Tuning a minibinder against a DUF397 protein

The target is a DUF397 domain-containing protein from Thermomonosporaceae.

Target sequence: MSQQFQFQTSRACSEGCGGCCVEVATNLAATSGLVALRDSKTGIVNTFTAAEWRDFIAGAKAGQFDI

Starting binder, 85 residues: SSEEDAKEALKNWLKWLIHIMREVLDEAKKTGKVNPKFVRGASAIHAKLAQRIEEDVKDPDDELLALNKEAADLIDILAKIAAES

Folding the sequences together gives this model.
Amino acid sequence: MSQQFQFQTSRACSEGCGGCCVEVATNLAATSGLVALRDSKTGIVNTFTAAEWRDFIAGAKAGQFDI
Amino acid sequence: SSEEDAKEALKNWLKWLIHIMREVLDEAKKTGKVNPKFVRGASAIHAKLAQRIEEDVKDPDDELLALNKEAADLIDILAKIAAES
């Protein structure tokens, strides 16, 4: 396994989501078809398909985690 | 415990999803429109979170249940706006 998710903190953390410092990794979307979401407090990871993520970001405020 | 960690992660993921959906709703109050792709994507994310509650949390607390309900309620609101636009 040579590829690793590279997590970045969501801007929602600094925008006052009530302590939801969630991290997102999009760096493997093109190669693995997956986007990962990590809770920064527990380190627990959830994954979603790139298609699900692309649908989600289509209507969200743009930029940070586009794929 | 692993159940307590799962509860915390799920609460944080739901808060994050709710925050994003509230931003979309605030914009929709100005434009009258919601992208149906966003509703589909948010629904898919929420469905996976709800499934993990069922699978990983034997005894969900009131906060987790309230967050899950709020996320579902916001999805319903956004879906209605998307259908009307």

Every structure and outcome here comes from computation, not from an assay.

The first design swaps Trp16 to Tyr, and the predicted verdict is improved binding. In the binder's first helix, Trp16 hydrogen-bonds to the target's Ser10 and lies against Cys20, Val22, Leu37, Trp53 and Phe56. Tyr loses the hydrogen bond but keeps all those neighbors and adds Ala12, so the smaller ring may fit this mostly hydrophobic patch better. This design becomes the template for further swaps.

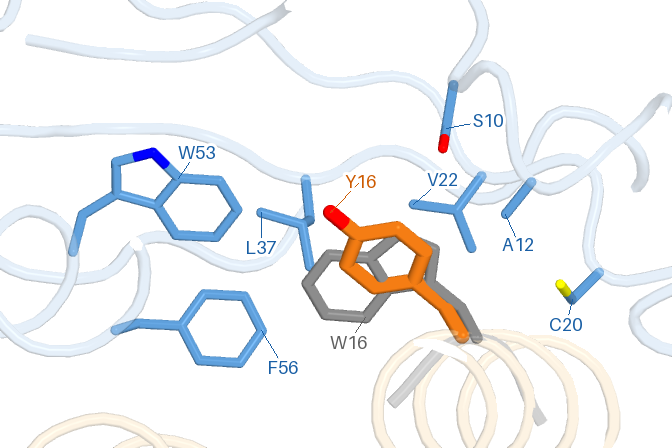
Trp16 to Tyr near the target's Ser10, Val22 and Phe56, with the old side chain gray, the new one orange and target residues blue. Only one of the repeated predictions is pictured each time, with dashes for its possible hydrogen bonds; the discussion ignores those that don't recur across predictions.

Carrying Tyr16 to Arg, Arg40 to Gln and Arg52 to Met, the binder is expected to attach far less firmly. No reliable complex emerges. Arg16 would bring charge into the hydrophobic patch, while the other swaps remove a salt bridge to the target's Asp55 and side-chain hydrogen bonding to its Val45 and Asn46. Any of these could hurt.

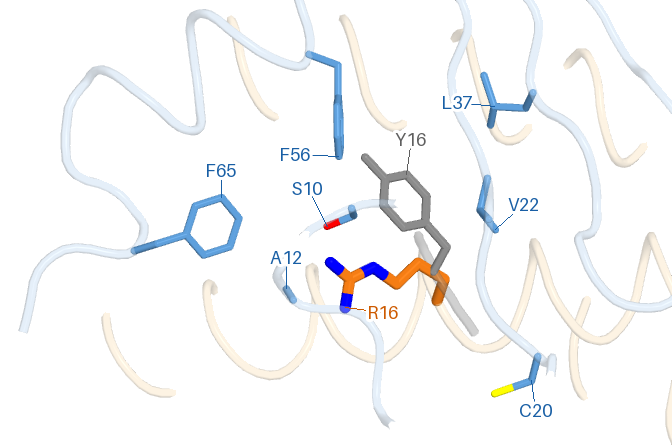
Tyr16 to Arg, with the target's Val22, Leu37 and Phe56.

With Glu8 to Tyr, Asn12 to Lys and Lys48 to Tyr, predicted affinity falls sharply. The binder's placement is again uncertain. The original side chains all make polar links to the target: Glu8 to Lys41, Asn12 to Asp39, and Lys48 to Glu52 and the Thr47 backbone. Disturbing them together may be too much.

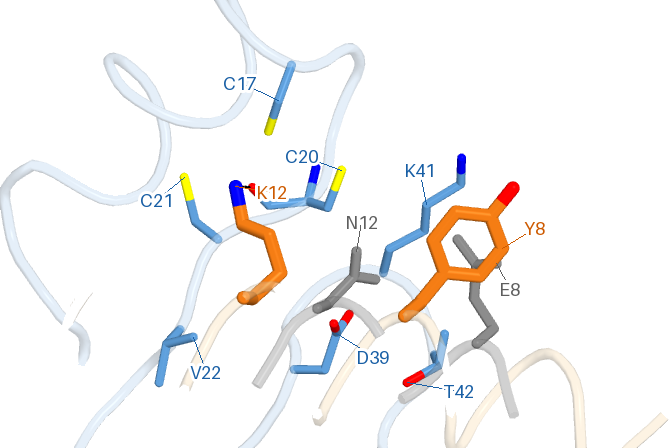
Asn12 to Lys and Glu8 to Tyr, with the target's Asp39, Lys41 and Thr42.

The Arg40 to Tyr form of the binder is modelled to grip less tightly. Arg40, in the second helix, forms a salt bridge with the target's Asp55, whereas neutral Tyr finds no lasting partner. The lost charge pair is the likely cause.

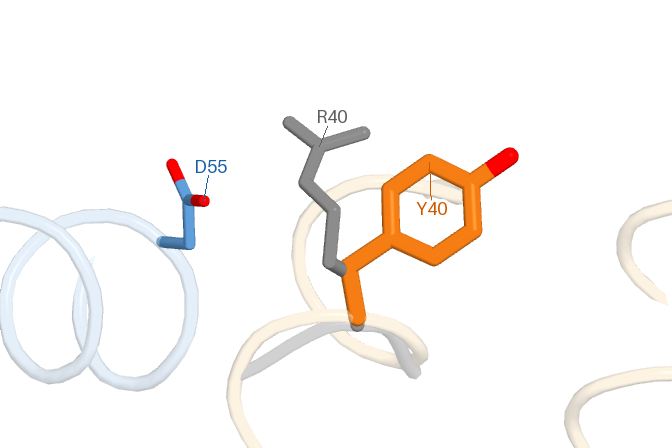
Arg40 to Tyr, with the target's Asp55.

The computed verdict on Asp5 to Met, Ala6 to Val and Ile20 to Glu is roughly unchanged binding. Met5 keeps the target's Thr42 and adds Ile44, which Val6 only grazes, as Ala did. Glu20 still meets the target's Phe56, though the binder's His19, Glu23 and Val24 lose interactions. Gains and losses may cancel, and the template stays.

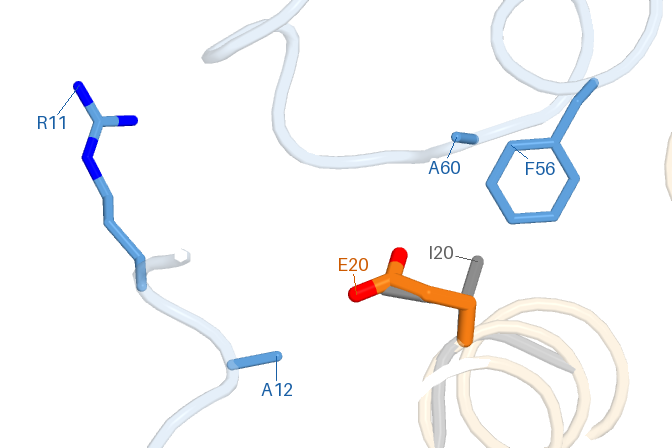
Ile20 to Glu, with the target's Arg11, Ala12, Phe56 and Ala60.

Given Tyr16 to Phe, Glu23 to Asn and Ala42 to Ile, the binder should attach much less firmly, according to the prediction. Phe16 loses the target's Ser10, Cys20 and Trp53, and Asn23 gives up the salt bridge to its Arg11. Ile42 meets the target's Phe56 as Ala did, but with more bulk. The missing hydroxyl, the lost charge or crowding could each contribute.

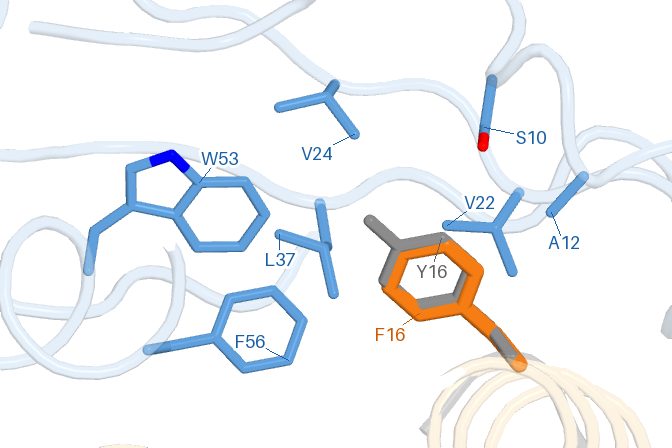
Tyr16 to Phe, with the target's Ser10, Val22, Trp53 and Phe56.

As a result of Ala9 to Phe, Phe38 to Tyr and Arg40 to Trp, computed affinity drops steeply. There is no dependable structure to read. Little Ala9 sits against the target's Asp39 and Ile44, and Phe38 against Phe56, Gly59 and Ala60, so larger replacements may not fit. The salt bridge from the binder's Arg40 is also forfeited.

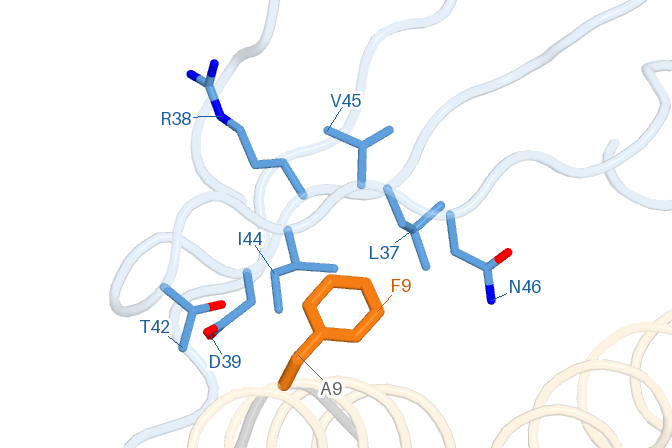
Ala9 to Phe, laid onto the earlier design's pose, with the target's Asp39, Thr42 and Ile44.

The form with His19 to Arg, Ile45 to Tyr and Lys48 to Ala has a far looser predicted grip. Arg19 turns a hydrogen bond with the target's Glu15 into a salt bridge, and Tyr45 trades the target's Trp53 for Leu37. Ala48 loses both of the lysine's polar links and hardly reaches the target's Phe48, which may outweigh the new charge pair.

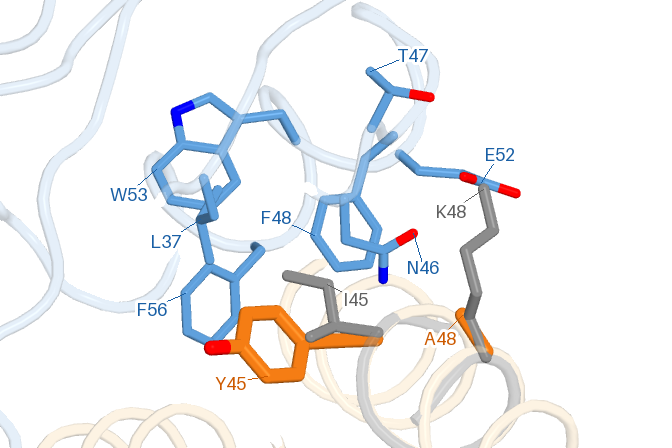
Ile45 to Tyr and Lys48 to Ala, with the target's Thr47, Phe48, Glu52 and Trp53.

For Lys48 to Leu alone, the predicted verdict is greatly reduced binding. Leu still rests against the target's Phe48, but cannot hydrogen-bond to the Thr47 backbone or pair with Glu52, and some first-helix contacts slip too. Lysine's charged tip seems to matter, which fits the earlier designs containing Tyr or Ala here.

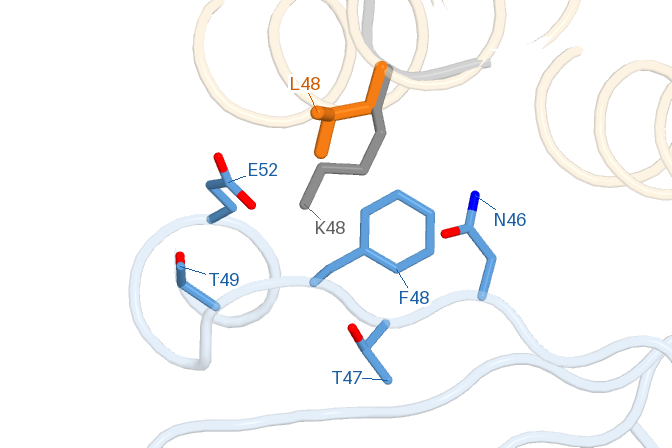
Lys48 to Leu, with the target's Thr47, Phe48 and Glu52.

Carrying Glu8 to Phe, Asn12 to Ser and Trp13 to Phe, the binder is predicted to attach more firmly. Phe8 gives up the salt bridge to the target's Lys41 but lies along Asp39, Lys41 and Thr42. Ser12 preserves the hydrogen bond to the target's Asp39, while Phe13 gains Arg38 and Asp39 and lets go of Val45. Together they may fit this strand and loop more snugly, and all three enter the template.

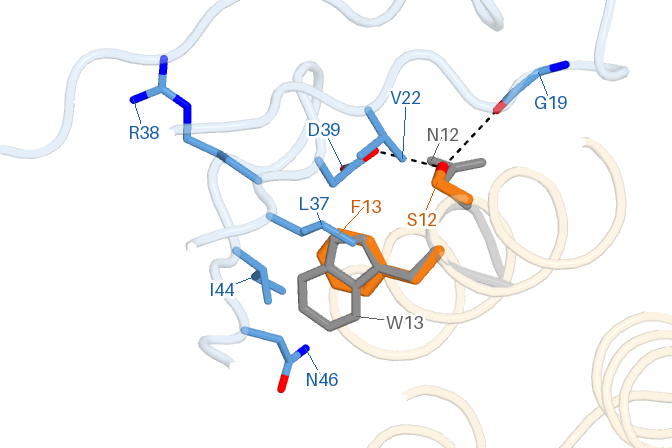
Trp13 to Phe and Asn12 to Ser, with the target's Leu37, Arg38, Asp39 and Ile44.

After Asp5 to Glu, Asp59 to Lys and Asp61 to Pro, modelled affinity holds about level. Glu5 touches the target's Thr42 as Asp did, and the other two sit in a binder loop away from the interface. None is carried forward.

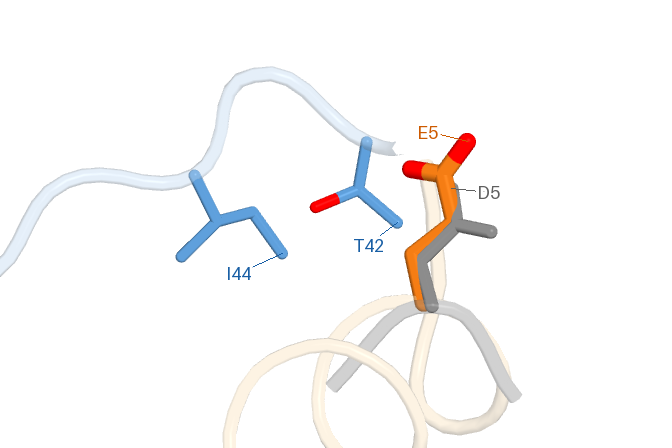
Asp5 to Glu, with the target's Thr42 and Ile44.

The form with only Asp5 to Glu is expected to grip about as tightly as the template. The longer side chain keeps the same charge and the same contact with the target's Thr42, so Asp stays.

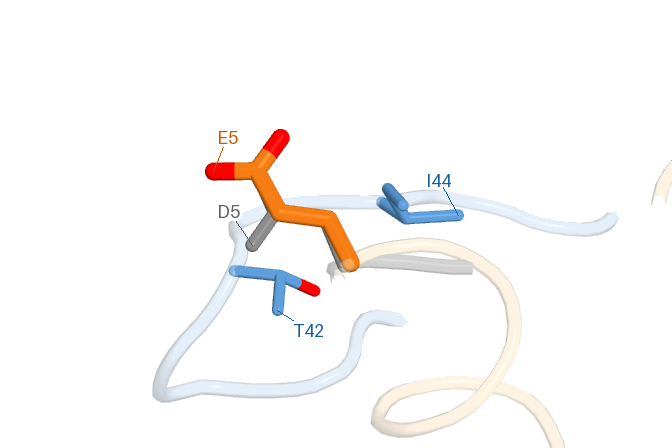
Asp5 to Glu as a single swap, beside the target's Thr42 and Ile44.

The computed verdict on Phe13 to Met is essentially unchanged binding. Met keeps the target's Leu37, Arg38, Asp39 and Asn46 but loses Val22 and Ile44. A flexible hydrophobic chain can apparently stand in for the ring, though the template keeps Phe.

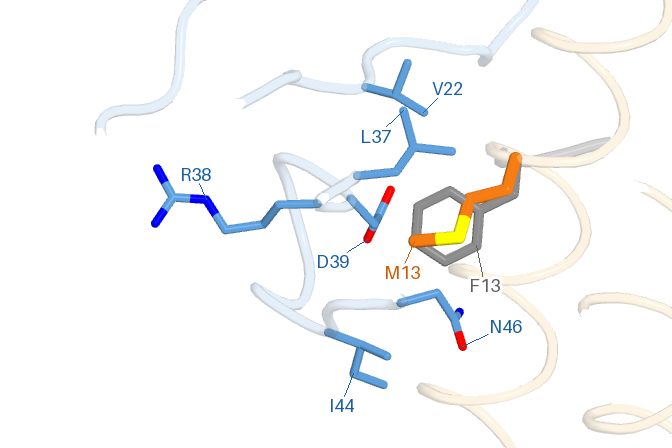
Phe13 to Met, with the target's Val22, Leu37, Arg38 and Ile44.

With Phe13 to Asn, Ala42 to Phe and Arg52 to His, the binder is modelled to attach far less firmly. No trustworthy arrangement appears. Short, polar Asn13 may leave the target's Leu37 uncovered, and Phe42 may crowd its Phe56. Arg52 only brushes the target's Asn46 in this template, so the other two are likelier suspects.

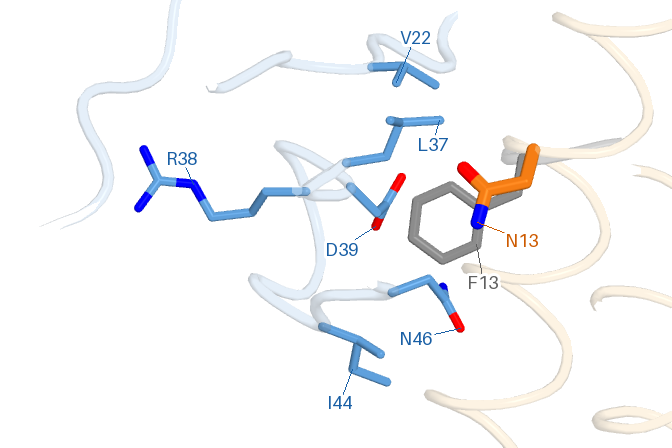
Phe13 to Asn, with the target's Val22, Leu37 and Ile44.

Following Ile77 to Leu, predicted affinity stays about the same. Neither of these similar side chains, in the binder's third helix, engages the target. The template is unchanged.

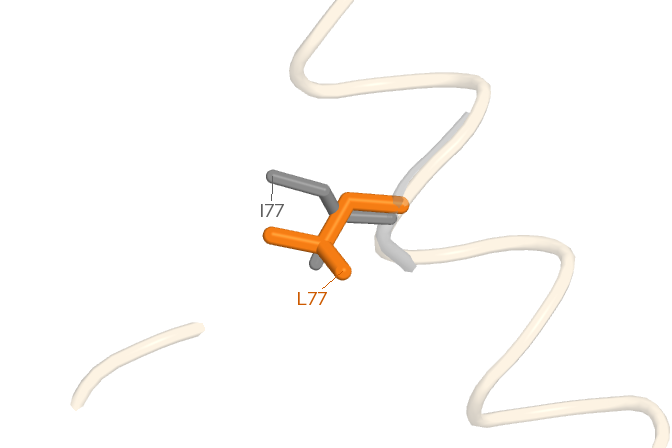
Ile77 to Leu, with no target residue near enough to draw.

The form with Phe13 to Met, Asn35 to Asp and Asp61 to Pro is predicted to grip more tightly. Met13 repeats its earlier contacts, Asp35 loses Asn's touch on the target's Gly59, and Pro61 stays off the interface. These contacts do not explain the gain. Met13 and Pro61 each appeared in neutral designs, which hints at Asp35 or the combination, but Asp35 is not tested alone. All three join the template.

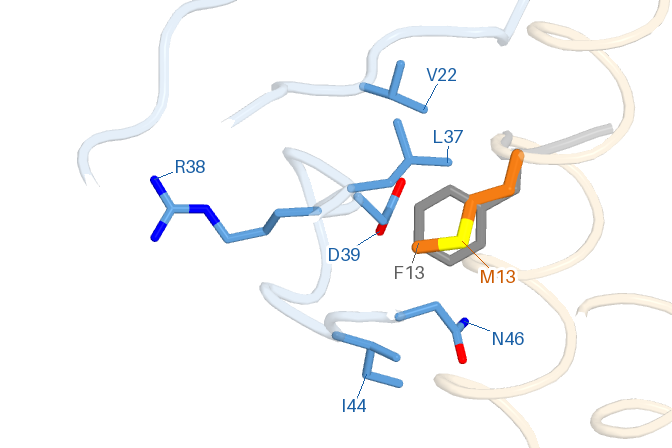
Phe13 to Met, with the target's Leu37, Arg38, Asp39 and Asn46.

The predicted verdict on Asp5 to Leu, Phe8 to Glu and Arg52 to Lys is reduced binding. Leu5 keeps the target's Thr42, but Glu8 merely skims the Asp39, Lys41 and Thr42 surface that Phe covered. Lys52 loses the hydrogen bond to the target's Asn46. Either loss could account for the decline, and the template stays.

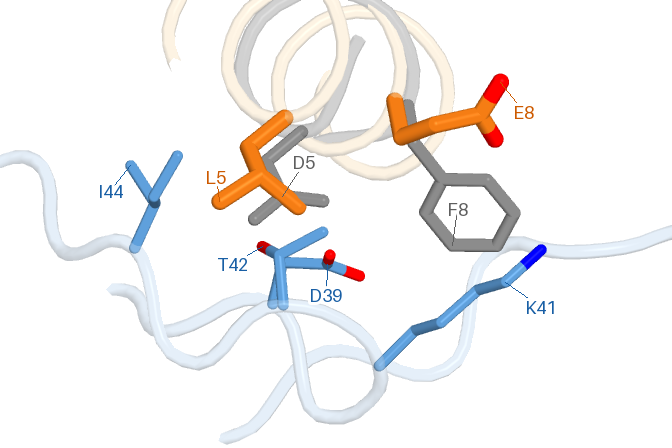
Phe8 to Glu and Asp5 to Leu, with the target's Asp39, Lys41, Thr42 and Ile44.

The best design overall carries Glu8 to Phe, Asn12 to Ser, Trp13 to Met, Trp16 to Tyr, Asn35 to Asp and Asp61 to Pro. It is predicted, with a confidently modelled interface, to bind far better than the starting binder.

Final binder: SSEEDAKFALKSMLKYLIHIMREVLDEAKKTGKVDPKFVRGASAIHAKLAQRIEEDVKDPPDELLALNKEAADLIDILAKIAAES

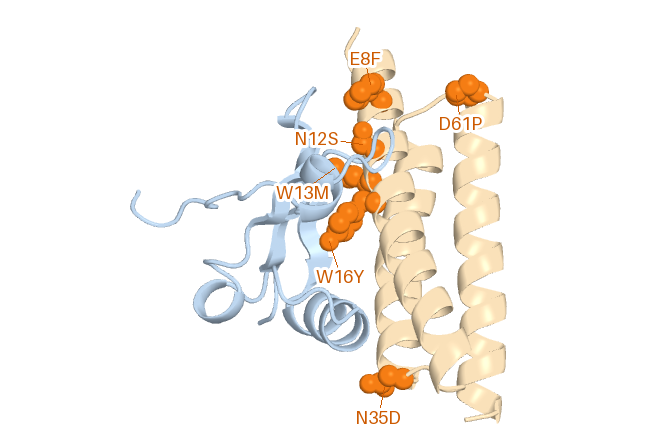
The final complex, with the target pale blue, the binder pale orange and side chains that differ from the start as orange spheres.

The predictions favor a hydrophobic center with charged anchors beside it. Tyr at binder position 16 suits the patch around the target's Val22, Leu37 and Phe56, and either Phe or Met serves at 13. The binder's Leu17, Ile20, Phe38, Ala42 and Ile45 also surround the target's Phe56. Single swaps support keeping the binder's Lys48 for the target's Thr47 and Glu52, and its Arg40 for Asp55.

Combined swaps give softer support to Phe at binder position 8, a small hydrogen-bond donor at 12 and Arg at 52, while position 5 looks tolerant. The clearest thing to avoid is replacing the charge at 40 or 48 with a neutral side chain. Extra bulk at 9 or 42, a short polar residue at 13 and a charge at 16 also look risky, although each is only seen alongside other swaps.